# Substitutions in a minibinder against the head-to-tail stopper

Target, the head-to-tail stopper: MALVIPVVSFTRAGTVLPNAQVGDTVEGHTLENDGRVGLLVRNTDTLAPHNVTIALTRTVDGQSVTPRVVSVPADRSLALGPFAPGDYGSNVTITVDSVSLTLVAFRVA

Starting minibinder: SIGFYLLELSDNGDYRLSMLIPKPDSEKLVLNAAEDGATIAVFMRFGGNADFSIEKVDYEIDPEDSKVLSLKVNLKVRLLN

Backbone model:
Amino acid sequence: MALVIPVVSFTRAGTVLPNAQVGDTVEGHTLENDGRVGLLVRNTDTLAPHNVTIALTRTVDGQSVTPRVVSVPADRSLALGPFAPGDYGSNVTITVDSVSLTLVAFRVA
Amino acid sequence: SIGFYLLELSDNGDYRLSMLIPKPDSEKLVLNAAEDGATIAVFMRFGGNADFSIEKVDYEIDPEDSKVLSLKVNLKVRLLN
């Protein structure tokens, strides 16, 4: 079953940076989304870019919107979000094309 | 593993990130952690409305725990609108 990415709340008193969840190309990932969640994606492959895909649940005229596909350059990280629940739902599906991608979910303000 | 960070505006208008990380096996992993921390901190402060560049990374072994590094990361932040 899909792996749940825990959402970390950061505080002004001090923040624990959690261990990143390793990308699982078979089971995929989910996160609980209240509209105030960001996602940090790191590509640990130093040679090739890899894709993270975020499913959209919003429809237009009864048709699904194309999933959001983001390329993460080799040896880099980037942040995505926040994810509007009207577009992404309250339980967001995230898939990766490589175990080289790692995932950290964090609460935005 | 344990880490935390603090993003402060310096006297000259640049940003400085303080963070603790588990001591990694290489300097490359230190630089990766600095990038990750900066990415999160800038995103949390400015949302998707800023990018940054890392000007300098200083690190030392935490005097309270030899398995931890204390990082100071100097950032230039650019607002995107």

Every structure and every effect on binding described here comes from computation, not from experiment.

## Phe4Met/Thr39Phe

Binder Phe4, in a loop, makes a backbone hydrogen bond with target Thr15, while Thr39 in helix 1 rests against target Leu40, Leu78 and Ala79. Taken together, the substitutions are predicted to disfavor binding strongly. The candidate cannot be placed reliably on the target. A phenyl ring may be too bulky for the threonine's site, although its effect is not separated from that of Phe4Met. The starting design remains the current lead.

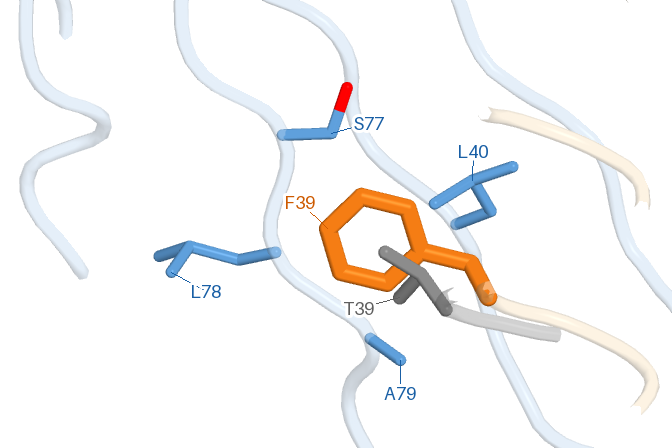
Thr39Phe, with the old side chain in gray, the new one in orange, and target Leu40, Ser77, Leu78 and Ala79 in blue. Only one of the repeated predictions is pictured each time, with dashes for its possible hydrogen bonds; only those that persist from model to model count as bonds in the text.

## Ser1Asp/Asn32Glu/Asp36Gln

Binder Ser1 hydrogen-bonds to target Asn19. In helix 1, Asn32 hydrogen-bonds to target Arg42, and Asp36 forms a salt bridge with that arginine and a hydrogen bond with target Ser77. The substitutions are expected to make a far looser binder than the current lead. No dependable binding mode emerges, perhaps because neutral glutamine cannot replace the aspartate's charge pairing. None of the three is kept.

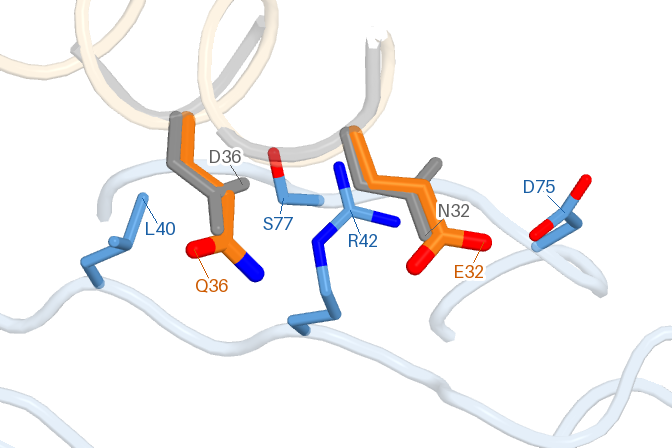
Asp36Gln and Asn32Glu, overlaid on the earlier pose, with target Leu40, Arg42, Asp75 and Ser77.

## Pro22Lys

Binder Pro22, in strand 2, has no persistent target contact in the current lead. Predicted binding after Pro22Lys is much weaker, and proline stays. The arrangement of the complex becomes uncertain, which the contacts do not explain. Proline restricts the backbone and may help hold this strand in shape.

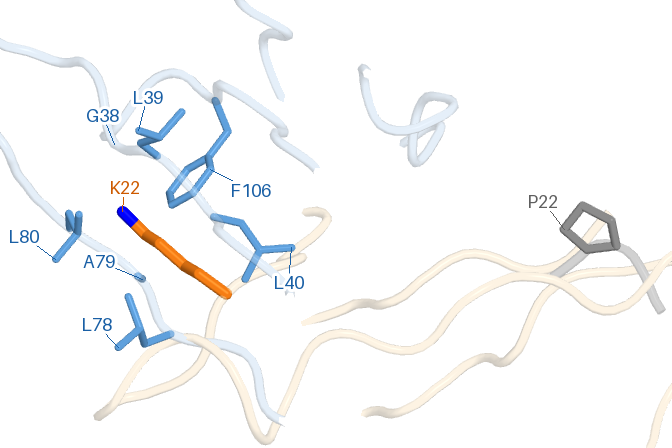
Pro22Lys, overlaid on the earlier pose, with target residues including Leu40, Leu78 and Phe106.

## Ile2Pro/Asn12Asp/Asn74Asp

Binder Ile2, in a loop, only grazes target Val16. Neither Asn12, in a binder loop, nor Asn74, in strand 4, engages the target consistently. The change seems to help predicted binding, and this candidate becomes the current lead. None of the new residues makes a lasting contact, and binder Asn32 loses a hydrogen bond to target Arg42, so the contacts leave the gain unexplained. A stiffer N-terminus or the added negative charge could contribute.

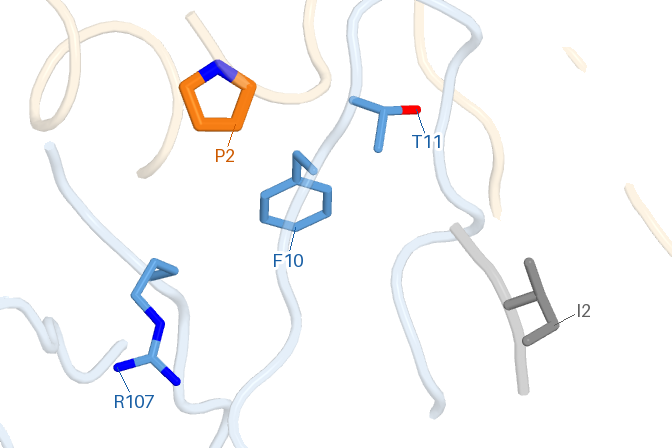
Ile2Pro, with the old binder overlaid on the new pose, and target Phe10, Thr11 and Arg107.

## Thr39Leu/Ile40Tyr/Phe43His

These binder positions form a largely nonpolar face of helix 1. Thr39 meets target Leu40, Leu78 and Ala79; Ile40 meets target Phe10, Leu40 and Phe106; and Phe43 covers target Ala79, Leu80, Gly81, Phe106 and Val108. Incorporating the substitutions is predicted to reduce affinity sharply, and they are discarded. The binder has no well-defined placement, plausibly because a bulky phenol and a polar imidazole suit this hydrophobic surface poorly.

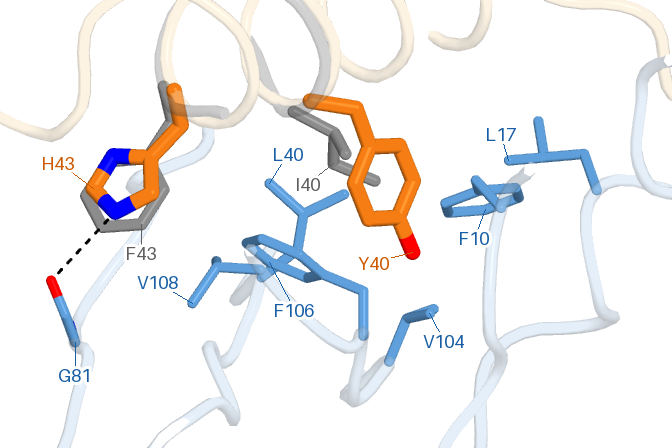
Phe43His and Ile40Tyr with target residues including Phe10, Leu40, Phe106 and Val108.

## Asp36Glu/Val68Met

Binder Asp36 lies against target Leu40 while bonding to target Arg42 and Ser77, and Val68 in strand 4 touches target Val16. The computed consequence of lengthening both side chains is greatly weakened binding, so the current lead stands. New contacts cannot be assigned with confidence. Glutamate preserves the charge, which suggests a problem with its reach, with the fit of methionine, or with both.

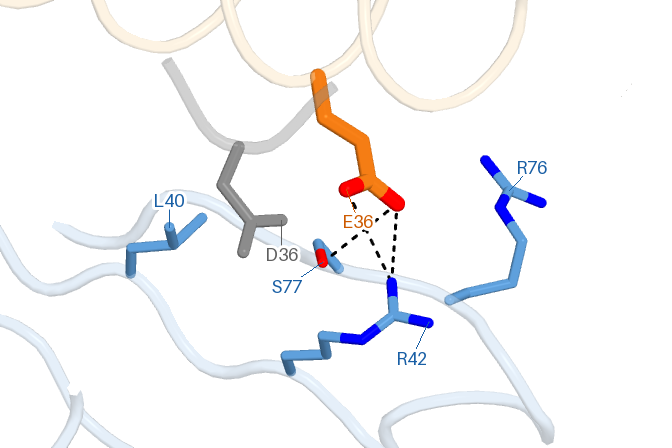
Asp36Glu with target Leu40, Arg42, Arg76 and Ser77.

## Thr39Glu

Binder Thr39 places a short, branched side chain among target Leu40, Leu78 and Ala79. Taken on its own, Thr39Glu appears to disfavor binding in the model and is not retained. The glutamate contacts target Leu40, Ser77 and Leu78 and hydrogen-bonds to the backbone of target Ala79. Binder Asn32 regains a hydrogen bond to target Arg42 and binder Phe43 reaches target Pro82, but binder Asp36 loses its packing against the arginine. The cost of partly burying a carboxylate among leucines may outweigh the new bonds.

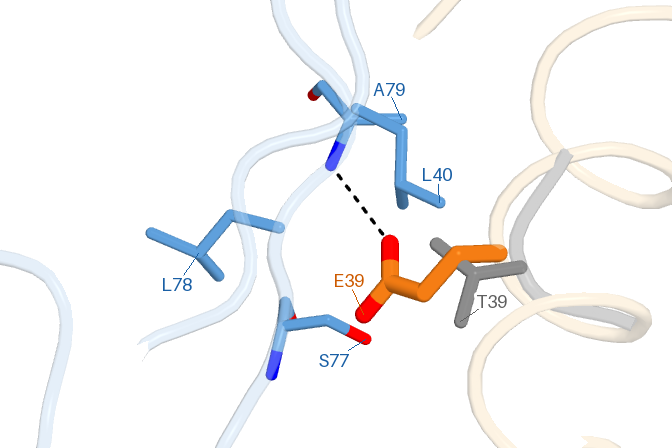
Thr39Glu with target Leu40, Ser77, Leu78 and Ala79.

## Asn32Gln/Leu75Phe

Binder Asn32 sits against target Arg42 and shares a backbone hydrogen bond with it, whereas Leu75 in strand 4 has no regular target contact. The pair is expected to give a looser binder than the current lead and is dropped. Gln32 still touches the arginine but lacks the hydrogen bond, and the salt bridge from binder Lys28 to target Asp75 disappears. The longer amide may disturb this polar cluster, though Phe75 could also act through the binder's fold.

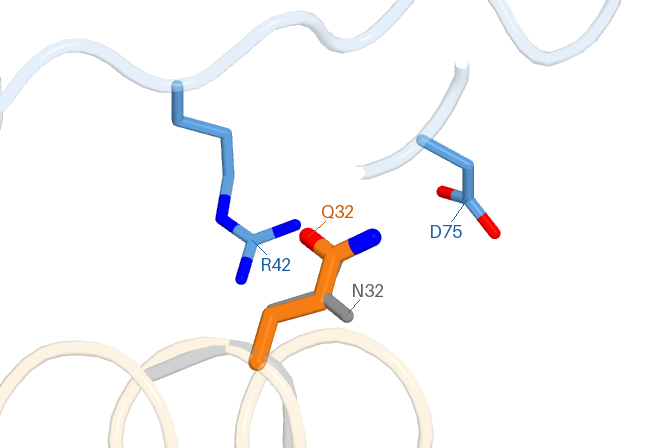
Asn32Gln with target Arg42 and Asp75.

## Leu20Tyr/Asp36Glu

Binder Leu20, in strand 2, contacts target Val16 and pairs backbone to backbone with target Leu17. Binder Asp36 links target Arg42 and Ser77. Modelled binding after these substitutions is far weaker, and neither is kept. The prediction settles on no reliable complex. Asp36Glu has now accompanied a large loss with two different partners, which casts suspicion on the extra methylene without isolating it.

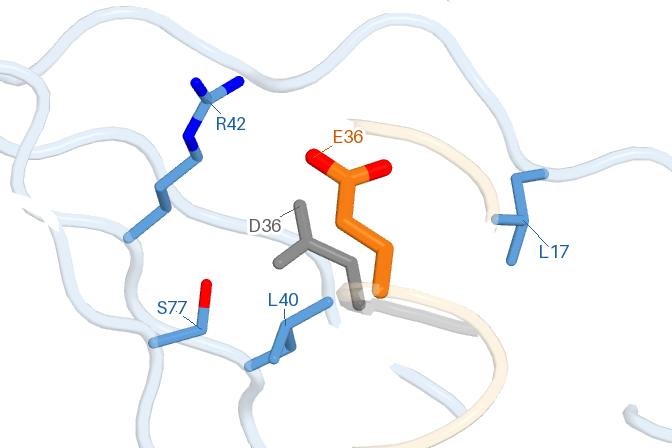
Asp36Glu with target Leu17, Leu40, Arg42 and Ser77.

## Glu35Trp/Phe43Trp

Binder Glu35, in helix 1, forms salt bridges with target Arg42 and Arg76, and binder Phe43 lies over the patch around target Gly81 and Phe106. The change seems to hurt predicted binding severely, leaving the current lead in place. The binder's position becomes unclear. Tryptophan cannot supply the salt bridges at position 35, and it may be too large at position 43.

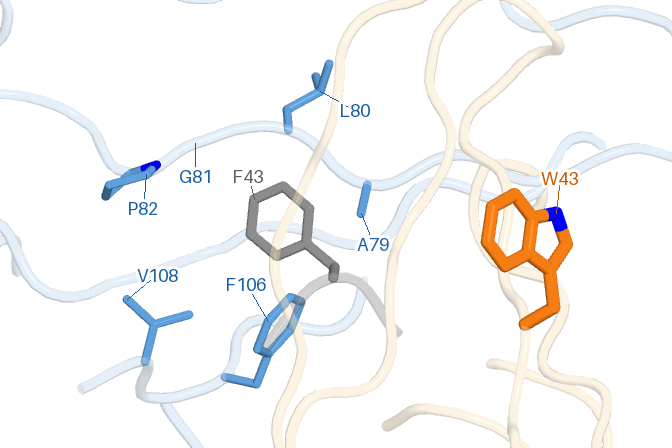
Phe43Trp, overlaid on the earlier pose, with target Ala79 to Pro82, Phe106 and Val108.

## Phe4Ile/Leu20Ala/Phe43Val

In the current lead, binder Phe4 brushes target Thr11, Leu20 lies along target Val16 and Leu17, and Phe43 spans the hydrophobic patch. Incorporating these smaller side chains is predicted to reduce affinity greatly, and the candidate is set aside. No trustworthy interface is obtained. All three replacements are nonpolar, so lost size or shape is a plausible cause.

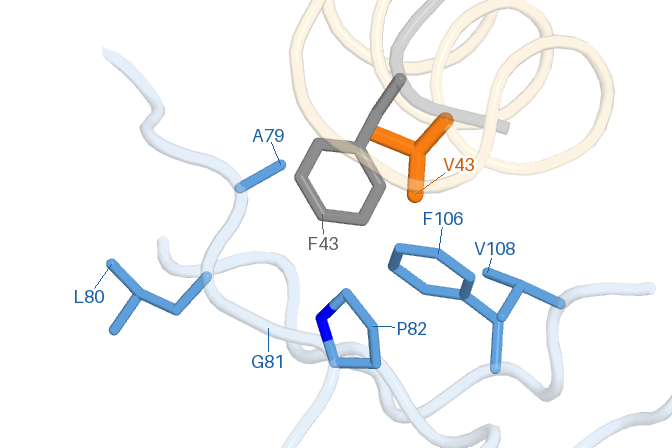
Phe43Val with target Ala79 to Pro82, Phe106 and Val108.

## Tyr5Leu/Glu35Lys/Ile40Leu

Binder Tyr5, in the N-terminal loop, has only marginal contact with target Thr11. Binder Glu35 pairs with target Arg42 and Arg76, and Ile40 nestles against target Phe10, Leu40 and Phe106. The predicted consequence is much weaker binding, and the current lead is unchanged. The bound geometry is unresolved. Repulsion between lysine and the arginines is a likely factor, although either new leucine may contribute.

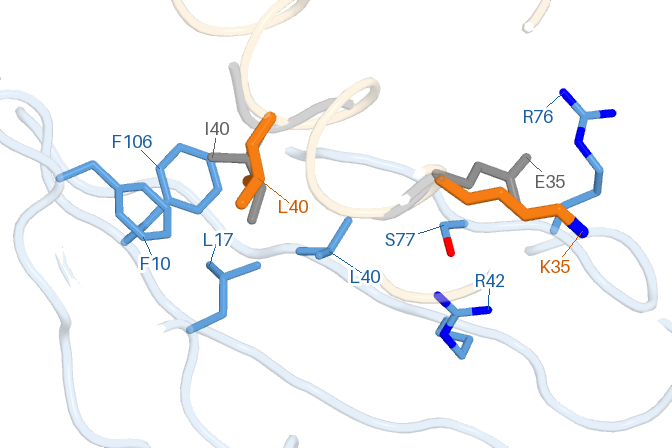
Ile40Leu and Glu35Lys with target residues including Phe10, Arg42, Arg76 and Phe106.

## Asp36Leu

This substitution alters only binder Asp36, which contacts target Leu40, Arg42 and Ser77. On its own, it is predicted to disfavor binding strongly, and aspartate is retained. The candidate finds no convincing position on the target. Leucine branches as aspartate does but can form neither the salt bridge nor the side-chain hydrogen bond, suggesting that these polar interactions matter here.

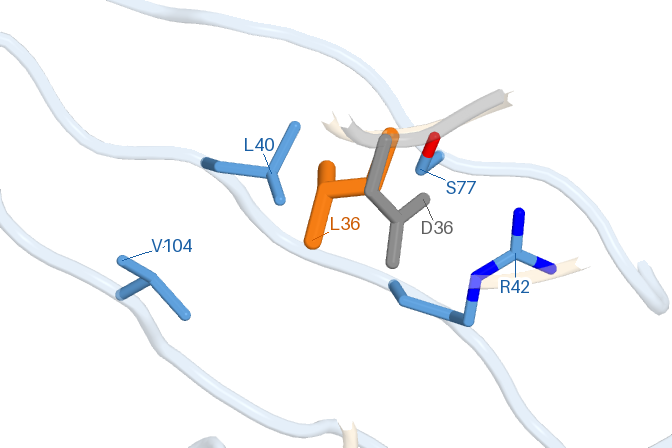
Asp36Leu, overlaid on the earlier pose, with target Leu40, Arg42, Ser77 and Val104.

## Tyr5Ile

Binder Tyr5, which only skims target Thr11, is exchanged for a compact, β-branched residue. Tyr5Ile is expected to make a tighter binder than the current lead, and it is carried forward. Ile5 rests against target Phe10, probably extending the hydrophobic contact that binder Ile40 makes with the same residue. The earlier leucine at position 5 came with other substitutions, so it does not show whether β-branching is needed.

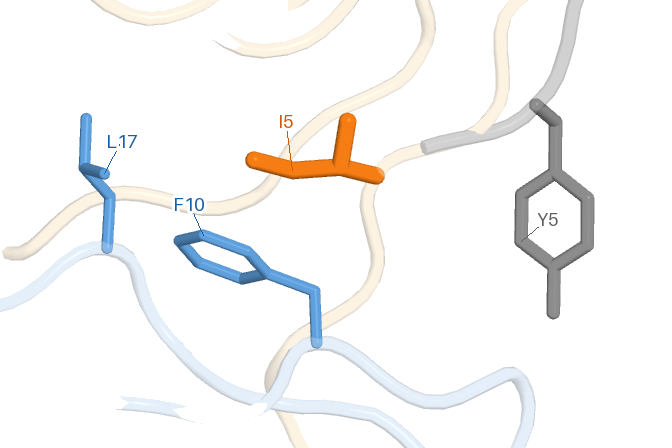
Tyr5Ile, with the old binder overlaid on the new pose, and target Phe10 and Leu17.

## Pro22Glu

In the current lead, binder Pro22 lies against target Val16. Computed binding after Pro22Glu is weaker, and the substitution is rejected. Glu22 has no stable target contact. Binder Phe43 gains contact with target Pro82, but Ile5 leaves target Phe10 and Thr39 loses a hydrogen bond that it makes to target Ser77 in the current lead. Together with Pro22Lys, this suggests that proline helps seat the binder in a way that flexible, charged residues do not.

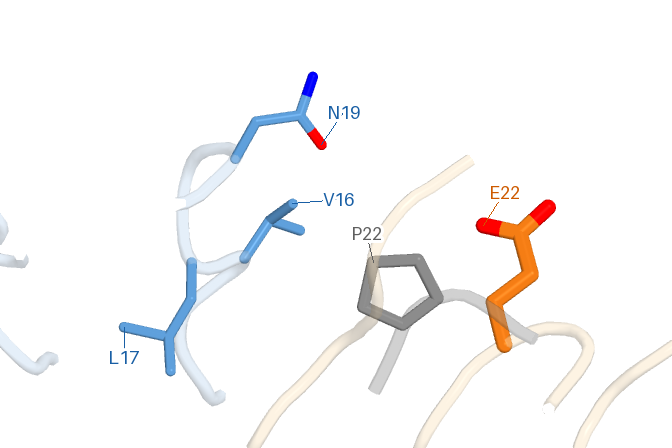
Pro22Glu with target Val16, Leu17 and Asn19.

## Pro24Ala/Ala38Val

Neither binder Pro24, in a loop, nor binder Ala38, in helix 1, maintains contact with the target. The change seems to help modelled binding, and this candidate becomes the current lead. The new residues also lack steady contacts, and the hydrogen bond from binder Thr39 to target Ser77 is lost, so the interface offers no explanation. Altered loop geometry or packing within the binder is possible, but neither substitution can be credited alone.

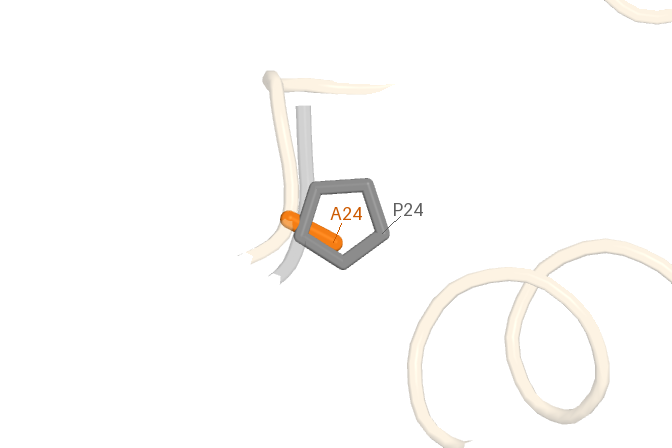
Pro24Ala, with no target residue near enough to be drawn.

## Glu35Val/Phe43Gln

Binder Glu35 bridges target Arg42 and Arg76, while Phe43 covers target Ala79 to Gly81, Phe106 and Val108. Incorporating the pair is predicted to reduce affinity greatly, and the current lead is kept. The model yields no credible binding mode. Both substitutions plausibly mismatch their surroundings, one removing an acid from a basic site and the other putting an amide on a nonpolar one.

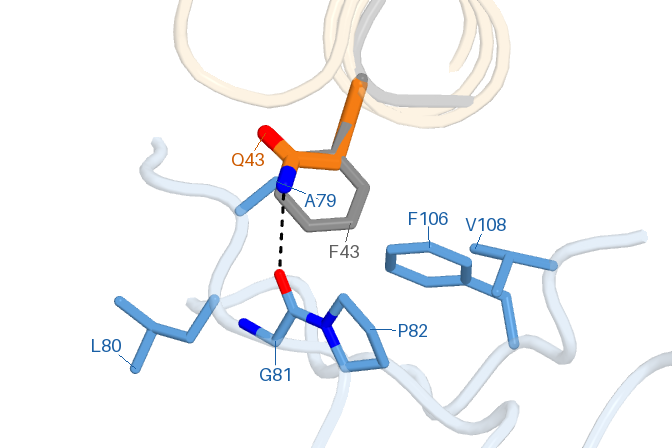
Phe43Gln with target Ala79 to Pro82, Phe106 and Val108.

## Ile2Pro/Tyr5Ile/Asn12Asp/Pro24Ala/Ala38Val/Asn74Asp

The best design overall carries these six substitutions. It is predicted to bind far better than the starting design, and its interface is modelled with confidence.

Final sequence: SPGFILLELSDDGDYRLSMLIPKADSEKLVLNAAEDGVTIAVFMRFGGNADFSIEKVDYEIDPEDSKVLSLKVDLKVRLLN

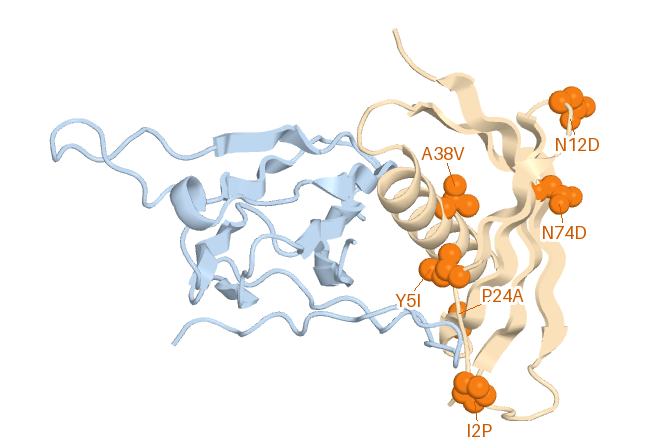
The final complex, with the target in pale blue, the binder in pale orange and the side chains that differ from the start as orange spheres.

The predictions favor a binder whose helix 1 matches two kinds of target surface. At the polar end, binder Lys28 pairs with target Asp75, Asn32 meets target Arg42, Glu35 bridges target Arg42 and Arg76, and Asp36 links target Arg42 and Ser77. Of these, the short acid at position 36 has the strongest support. At the nonpolar end, a small, uncharged Thr39, an aliphatic Ile40, an aromatic Phe43 and Met44 cover the surface around target Leu40, Ala79 and Phe106. The preferences at binder positions 32, 35, 40 and 43 rest only on combined substitutions, and those at 28 and 44 only on contacts.

Outside the helix, the predictions favor binder Ile5 against target Phe10 and proline at binder position 22. Binder Leu20, Ile21, Pro22 and Val68 provide nonpolar contact with target Val16 and Leu17, supported by backbone hydrogen bonds from binder Gly3 to target Gly14 and Thr15 and from binder Leu20 to target Leu17. Positions with no direct contact also merit exploration, since two of the gains arise there. The predictions argue against placing charge at binder positions 22 or 39, against removing the acids that face the target's arginines and, more tentatively, against changing the size or polarity of binder Ile40 and Phe43.